# Shaping a nanobody against RsfS

The target is the ribosomal silencing factor RsfS from Epsilonproteobacteria, a member of a family that keeps the two ribosomal subunits from joining. The site considered here spans several strands, a neighbouring helical stretch and nearby loops.

Target sequence: MGIEKRAKRIKEVIEDKKGENVEIIDTSKGDYFVDRVIVGTSLSDRHTAALLDHLKEKLKPEGEEFLKVQEGEEWIVIDLGDILIHLMTDAYRQKYRIEDFLKELMSGKNE

Starting nanobody: QVQLVESGGGLVQPGRSLRLSCAASGYDISDYFDAWYRQAPGKQRELVASIFPGGITQYADSVKGRFTISRDNGKNTVYLQMNSLKPEDTAVYYCNVRGLKYWGQGTQVTVSS

Structure prediction before any mutation:
Amino acid sequence: MGIEKRAKRIKEVIEDKKGENVEIIDTSKGDYFVDRVIVGTSLSDRHTAALLDHLKEKLKPEGEEFLKVQEGEEWIVIDLGDILIHLMTDAYRQKYRIEDFLKELMSGKNE
Amino acid sequence: QVQLVESGGGLVQPGRSLRLSCAASGYDISDYFDAWYRQAPGKQRELVASIFPGGITQYADSVKGRFTISRDNGKNTVYLQMNSLKPEDTAVYYCNVRGLKYWGQGTQVTVSS
């Protein structure tokens, strides 16, 4: 399965468990650590952890390897190798604006 | 006004270590993601390491296992510990705070026999 379809599948899995405002950012052209970043909004700390568990349940049988999972307060980061998933509460998402940073990095890269 | 001061660069032999510091003033770094970038002569600036709120870190493949980014919120300072340095690590290293909004002036690291 190509990376575009894998990213769309991950978005669907997050939305199935009621994650909101899921964005996929193409980071392949900006010399970033991964080729795609997915950002999803959780409703609470508990919901963030539930989204992680749901992702493991659905994606591991489909062949995804969870290389590293970093669990902080209201913010979980999942490394699948070529895709990075950020799950965070709305408060954290608004405060840190990770997708704006990544979009600016991709669009402002000059050479 | 936000000010960033990088320090700790220098000329070192391969295999040695350096610790870079980025001291911030006029701004609290604890709530944001900060990063180290580097730019070698004739190359584009590349992301080397980043640290997110809560201590989540990420590294370029070329430095994994050798470099460590950290943050001391009490000193409002971001660090880059660089071990097992190679000639390929030669570059000007730049501190970036709050995701590209604030940049330091850079510190030169030269790794040469």

All structures and binding effects below are computed, not measured. Residues are numbered sequentially along each chain, not by an antibody scheme. Both chains have an F33, so note which is meant. Every replacement is in the binder, and each variant is built on and compared with the template, the best design so far.

## Across the three CDRs

Problem: What does Q58L, swapping an amide for a hydrocarbon side chain in CDR2, do to the starting design?

Solution: Predicted affinity falls. Binder Q58 lies against target F33 and L84, which might seem to suit leucine, but the variant cannot be placed reliably and the contacts offer no explanation.

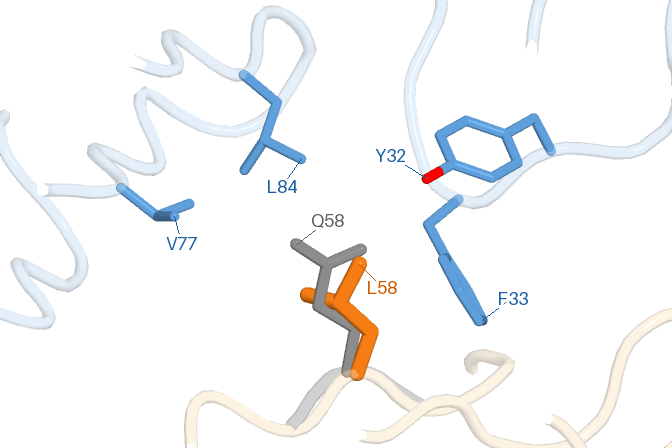
Q58L laid onto the template's pose near target Y32, F33 and L84, with the old side chain gray, the new one orange and target residues blue. The close-ups each come from a single predicted structure, whose polar contacts are dashed; only those that persist from model to model count as bonds in the text.

Problem: How does the binder fare with F33L+L100I, in CDR1 and CDR3?

Solution: Predicted affinity drops. In the template, binder F33 meets target F101, while binder L100 rests on target E104 and L105. The variant's position is uncertain, and either the lost ring or the shifted branch could be responsible.

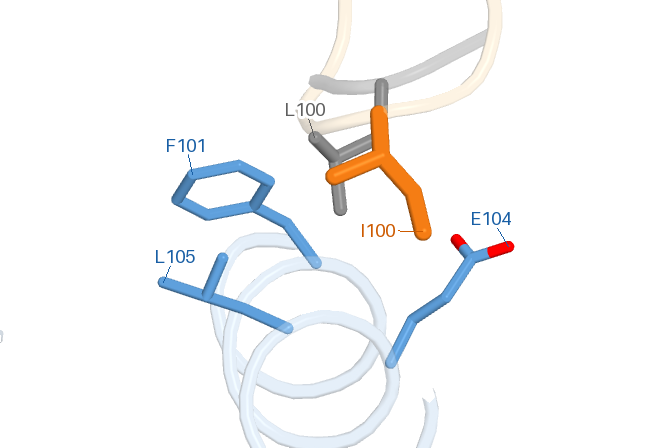
L100I laid onto the template's pose beside target F101, E104 and L105.

Problem: What follows from S50K+T57I in CDR2?

Solution: The pair lowers predicted affinity. Binder S50 only grazes target F33, and the backbone of binder T57 hydrogen-bonds to target Q70. No dependable pose emerges. A long, charged lysine may fit poorly beside the target's ring, but its effect is not isolated.

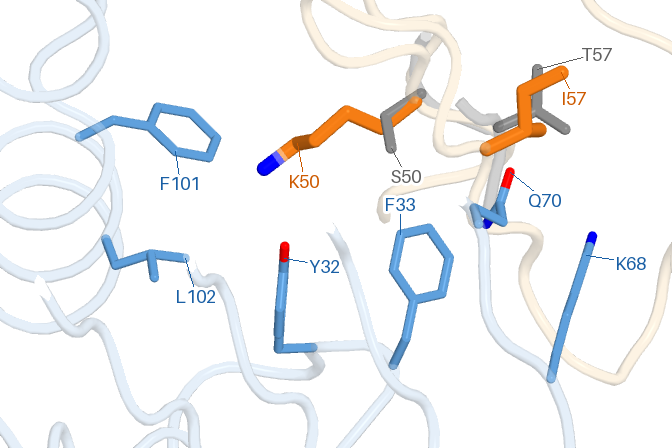
S50K+T57I laid onto the template's pose near target Y32, F33, K68 and Q70.

Problem: What happens when F33D puts an acid in CDR1?

Solution: Predicted affinity falls, and the binding mode becomes uncertain. Aspartate is short and costly to strip of water, so it is probably a poor substitute for a ring facing target F101.

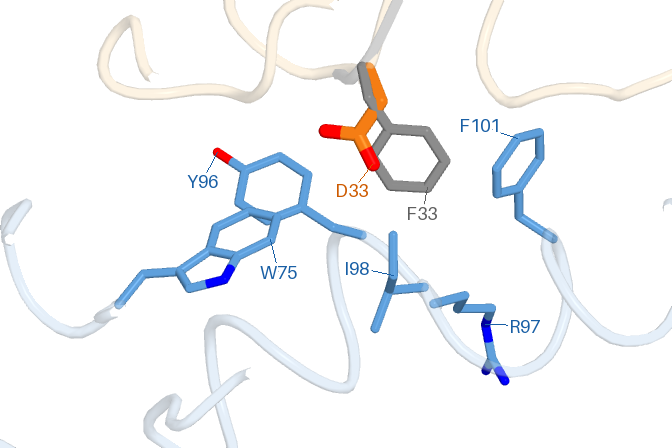
F33D laid onto the template's pose near target W75, I98 and F101.

Problem: What is the effect of F33I+F52L, which makes two aromatic residues aliphatic?

Solution: Predicted affinity declines. Binder F33 touches target F101, and binder F52 touches target W75, H86 and I98. Smaller side chains may cover these surfaces less well, though the model settles on no trustworthy arrangement.

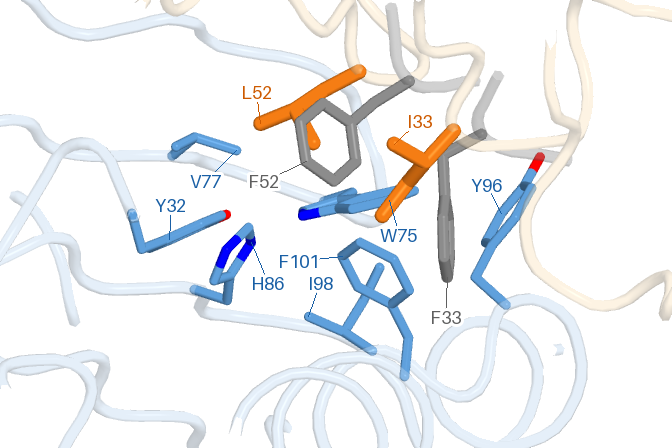
F33I+F52L with target W75, H86, I98 and F101.

Problem: And F33Y+F52Y, which adds a hydroxyl to each ring?

Solution: Predicted affinity falls here too, again without a reliable pose. A buried hydroxyl needs room and a hydrogen-bond partner, and this variant cannot tell us whether either position lacks them.

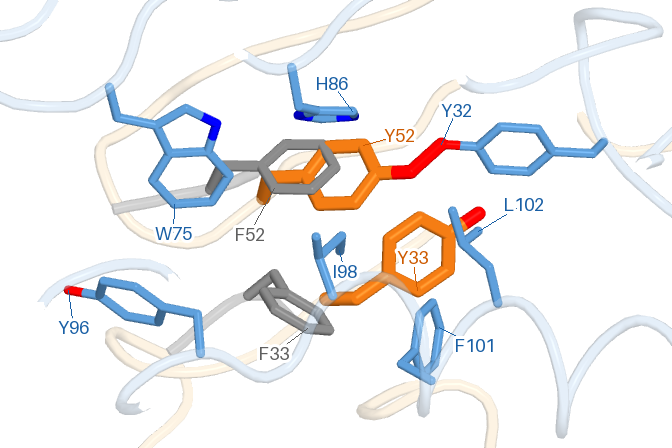
F33Y+F52Y with target Y32, W75, H86, Y96 and F101.

## CDR2 and the target's strands

Problem: What does I56F, introducing a ring in CDR2, do?

Solution: Predicted affinity rises sharply. Isoleucine reaches target Q70 and V77, whereas phenylalanine also covers K68 and L84, suggesting that a broad, flat side chain suits this sheet. Backbone hydrogen bonds rearrange too: target Q70 pairs with binder G54 and F56 instead of T57, and binder framework residue L47 bonds to target D31. I56F enters the template.

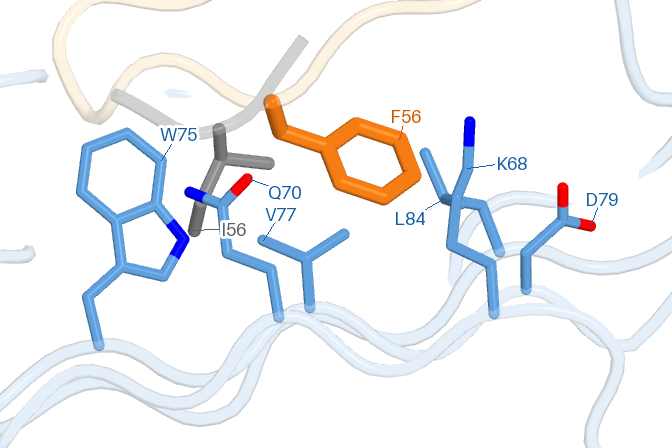
I56F with target K68, Q70, V77 and L84.

Problem: How does this template respond to F33W+F52Y?

Solution: Its predicted affinity falls. Binder W33 extends beyond target F101 to W75 and I98, while binder Y52 hydrogen-bonds to target Y32 but leaves I98. Binder F56 loses target K68, and the backbone bonds to target Q70 revert to the earlier pattern. The larger rings may displace CDR2, though neither can be blamed alone.

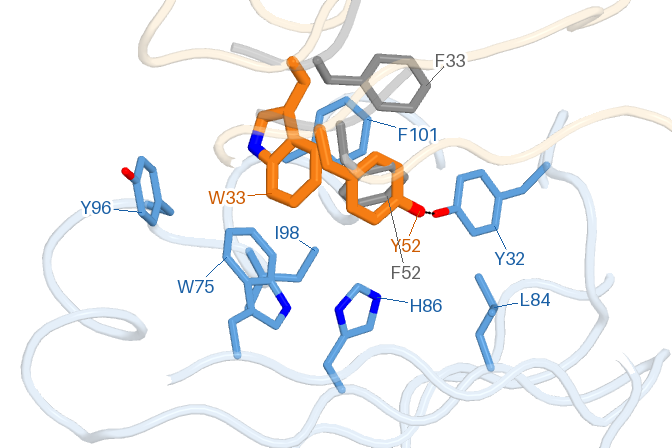
F33W+F52Y with target Y32, W75, H86, I98 and F101.

Problem: What comes of Y59Q, further along CDR2?

Solution: Predicted affinity is essentially unchanged. Both side chains merely brush target F33, so this position seems to contribute little. The template keeps Y59.

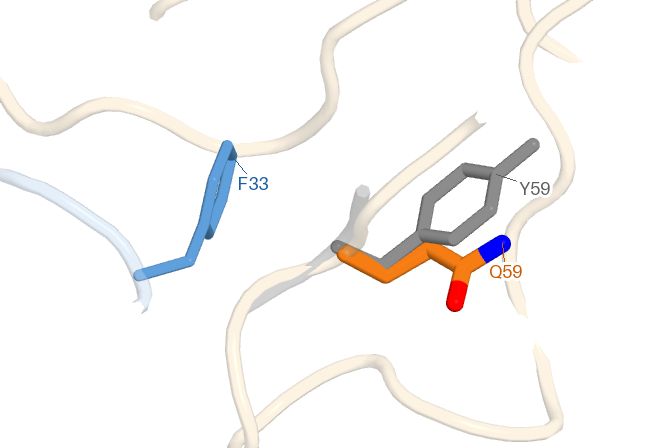
Y59Q beside target F33.

Problem: What happens when G54I gives a CDR2 glycine a branched side chain?

Solution: There is a large rise in predicted affinity. Glycine offers a backbone hydrogen bond to target Q70, whereas isoleucine nestles against both Q70 and W75. The added nonpolar contact apparently outweighs losing that bond and the one from binder F56 to target Q70. G54I is carried forward.

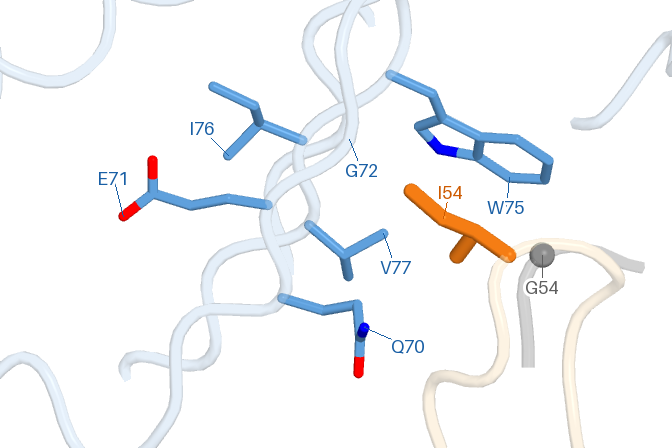
G54I with target Q70, G72, W75 and V77.

## The helical face

Problem: What is the result of F33Y+R98W, in CDR1 and CDR3?

Solution: Predicted affinity rises. Binder F33, in this template, touches target Y32 and F101. Tyrosine instead contacts target W75, Y96, I98 and F101 and hydrogen-bonds to the Y96 backbone. Binder R98 hardly reaches target F101, but tryptophan lies against both F101 and L105. Binder N96 also gains a hydrogen bond to target N110.

Both rings plausibly suit this hydrophobic face, but the credit cannot be divided. The earlier loss with F33Y came with F52Y and a different template. Both replacements are kept.

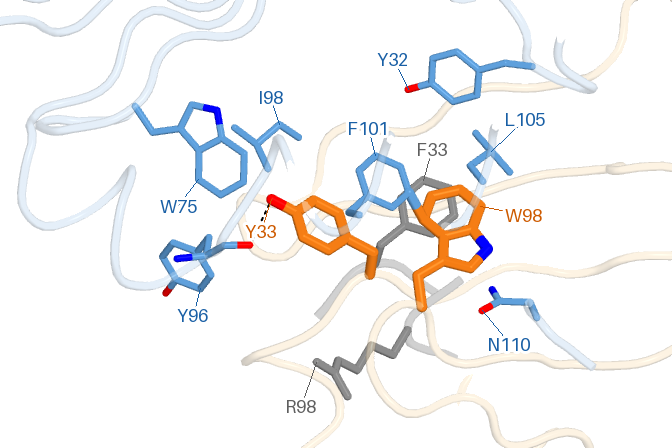
F33Y+R98W with target W75, Y96, I98, F101 and L105.

## The sheet and the adjoining target loop

Problem: What does F56I, restoring the original CDR2 residue, do now?

Solution: Predicted affinity falls steeply. The ring spans target K68, Q70, V77, D79 and L84, but isoleucine retains only Q70 and V77. Binder Y33 and F52 also lose some contact. The reversal supports the idea that broad coverage at position 56 matters.

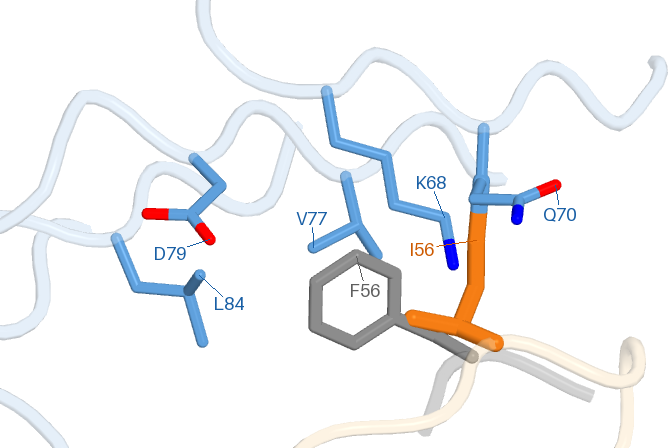
F56I with target K68, Q70, V77, D79 and L84.

Problem: How does Q58L fare on the current template?

Solution: Predicted affinity holds about level. Leucine gives up glutamine's hydrogen bond to target Y32, keeps target F33 and picks up target L84, which binder F52 loses. These exchanges may cancel. Since the same replacement hurt the starting design's prediction, its effect evidently depends on context. Q58 stays.

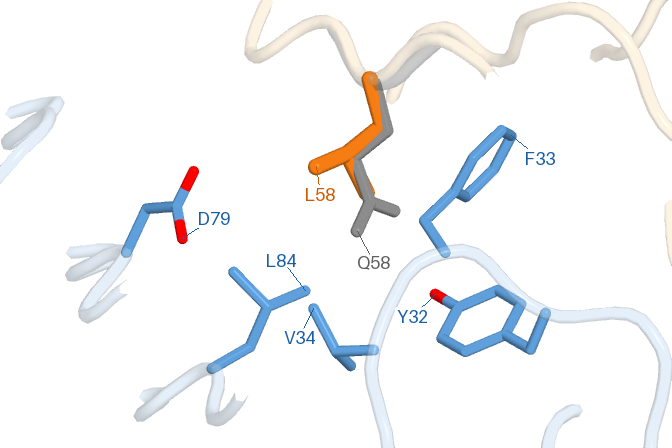
Q58L with target Y32, F33 and L84.

Problem: What about Q58V at the same position?

Solution: Valine lowers predicted affinity greatly. It still touches target F33, but neither bonds to Y32 nor reaches L84, so it may be too short to compensate as leucine does on this template. Binder L47 also loses its hold on target D31, while new contacts between binder W98 and target E104 do not make up the difference.

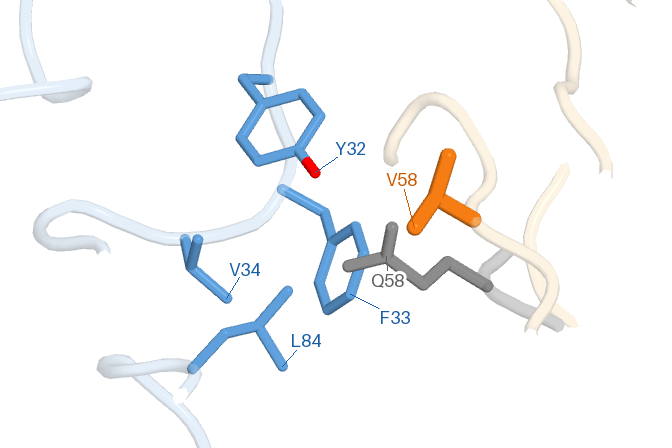
Q58V with target Y32, F33 and L84.

Problem: What does the CDR2 combination T57D+Q58L achieve?

Solution: Predicted affinity barely moves. Binder T57 now hydrogen-bonds to target K68, and aspartate keeps the backbone bond while forming a salt bridge. Binder L58 again trades target Y32 for L84, and binder N96 loses target N110. Since Q58L alone is neutral on this template, the salt bridge seems to add little, perhaps because water competes for the charges. Neither replacement is kept.

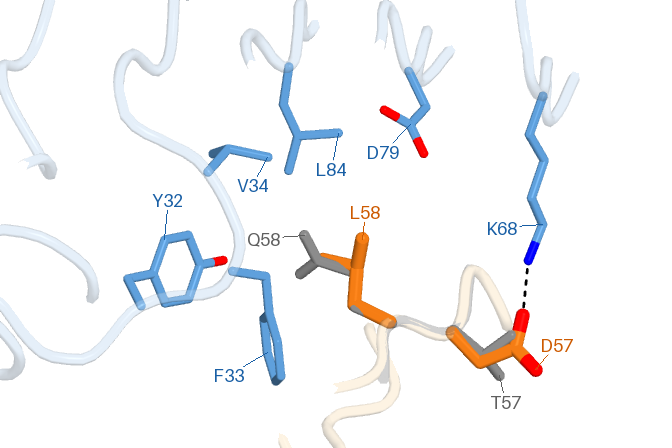
T57D+Q58L with target Y32, F33, K68 and L84.

## Around target W75

Problem: What happens with I54Y, which places an aromatic ring in CDR2?

Solution: Predicted affinity drops heavily. Tyrosine keeps target W75 but leaves Q70 for E71 and G72. Binder Y33 loses target W75, and binder F52 loses target V77 and L84, suggesting that the bulkier residue unsettles its neighbours.

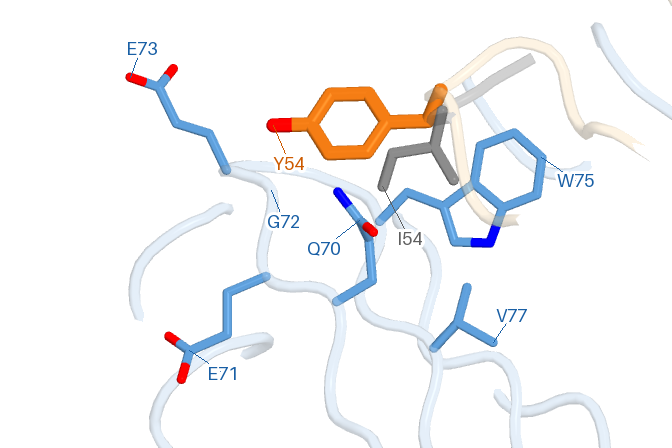
I54Y with target Q70, E71, G72 and W75.

Problem: How does I54L, an exchange of isomers, compare with the template?

Solution: It too brings a large fall in predicted affinity. Leucine touches target W75 and Y92 but abandons Q70. Again binder Y33 loses target W75 and binder F52 loses target V77. Shape appears to matter: isoleucine branches next to the backbone and, alone among the residues tried here, lies against both Q70 and W75.

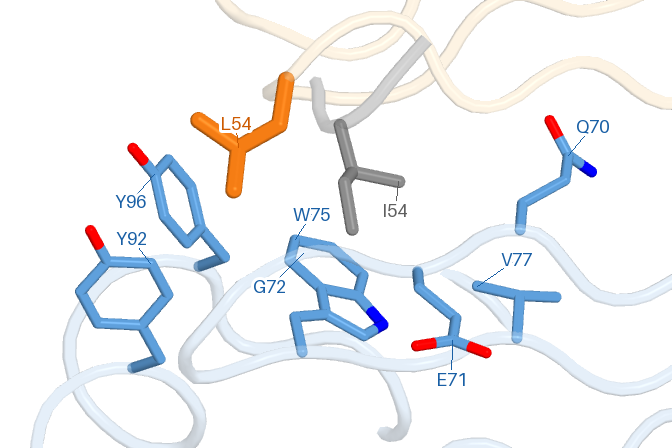
I54L with target Q70, W75 and Y92.

Problem: What is the effect of P53Q, the adjacent position in CDR2?

Solution: Predicted affinity falls. Glutamine contacts target W75 and Y96 just as proline does, but binder Y33 loses both of those residues, including its hydrogen bond. Proline's rigidity may help organize this corner of the interface, and P53 remains.

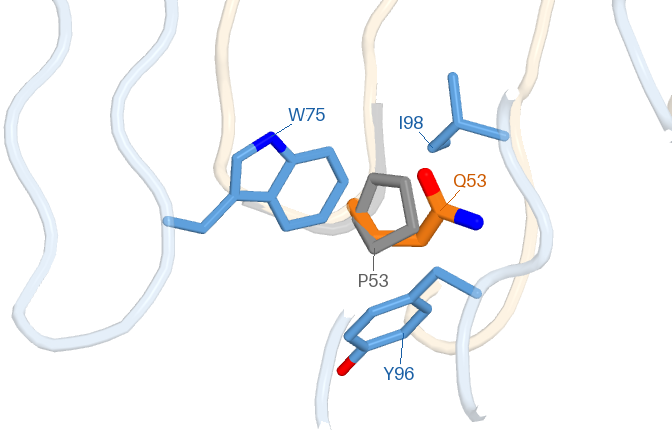
P53Q with target W75, Y96 and I98.

## What RsfS wants from a binder

The best design carries F33Y+G54I+F56 in place of I56, together with R98W. Its modelled interface is confident, and its predicted affinity is far above that of the start.

Final nanobody: QVQLVESGGGLVQPGRSLRLSCAASGYDISDYYDAWYRQAPGKQRELVASIFPIGFTQYADSVKGRFTISRDNGKNTVYLQMNSLKPEDTAVYYCNVWGLKYWGQGTQVTVSS

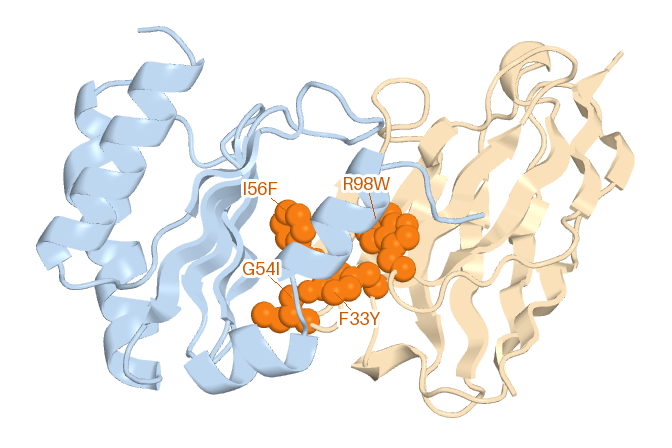
The final complex, with the target pale blue, the binder pale orange and side chains that differ from the start as orange spheres.

The predictions favor closely fitted nonpolar side chains on the target's sheet. The clearest cases are phenylalanine at binder position 56, spread from target K68 to L84, and isoleucine at binder position 54, against target Q70 and W75. Beside them, they favor keeping binder P53 and F52, although F52 is only ever replaced alongside position 33.

On the helical face, they favor binder Y33 and W98 as a pair, covering target Y96, I98, F101 and L105. At the target loop from D31 to F33, binder L47 makes close contact, and position 58 takes glutamine or, in the improved design, leucine. Y59Q and the salt bridge from binder position 57 bring no predicted gain.

The predictions argue against an acid at binder position 33, glutamine at 53, leucine or tyrosine at 54, isoleucine at 56 and valine at 58. Above all, they favor side chains that add contact without pulling their neighbours off the target.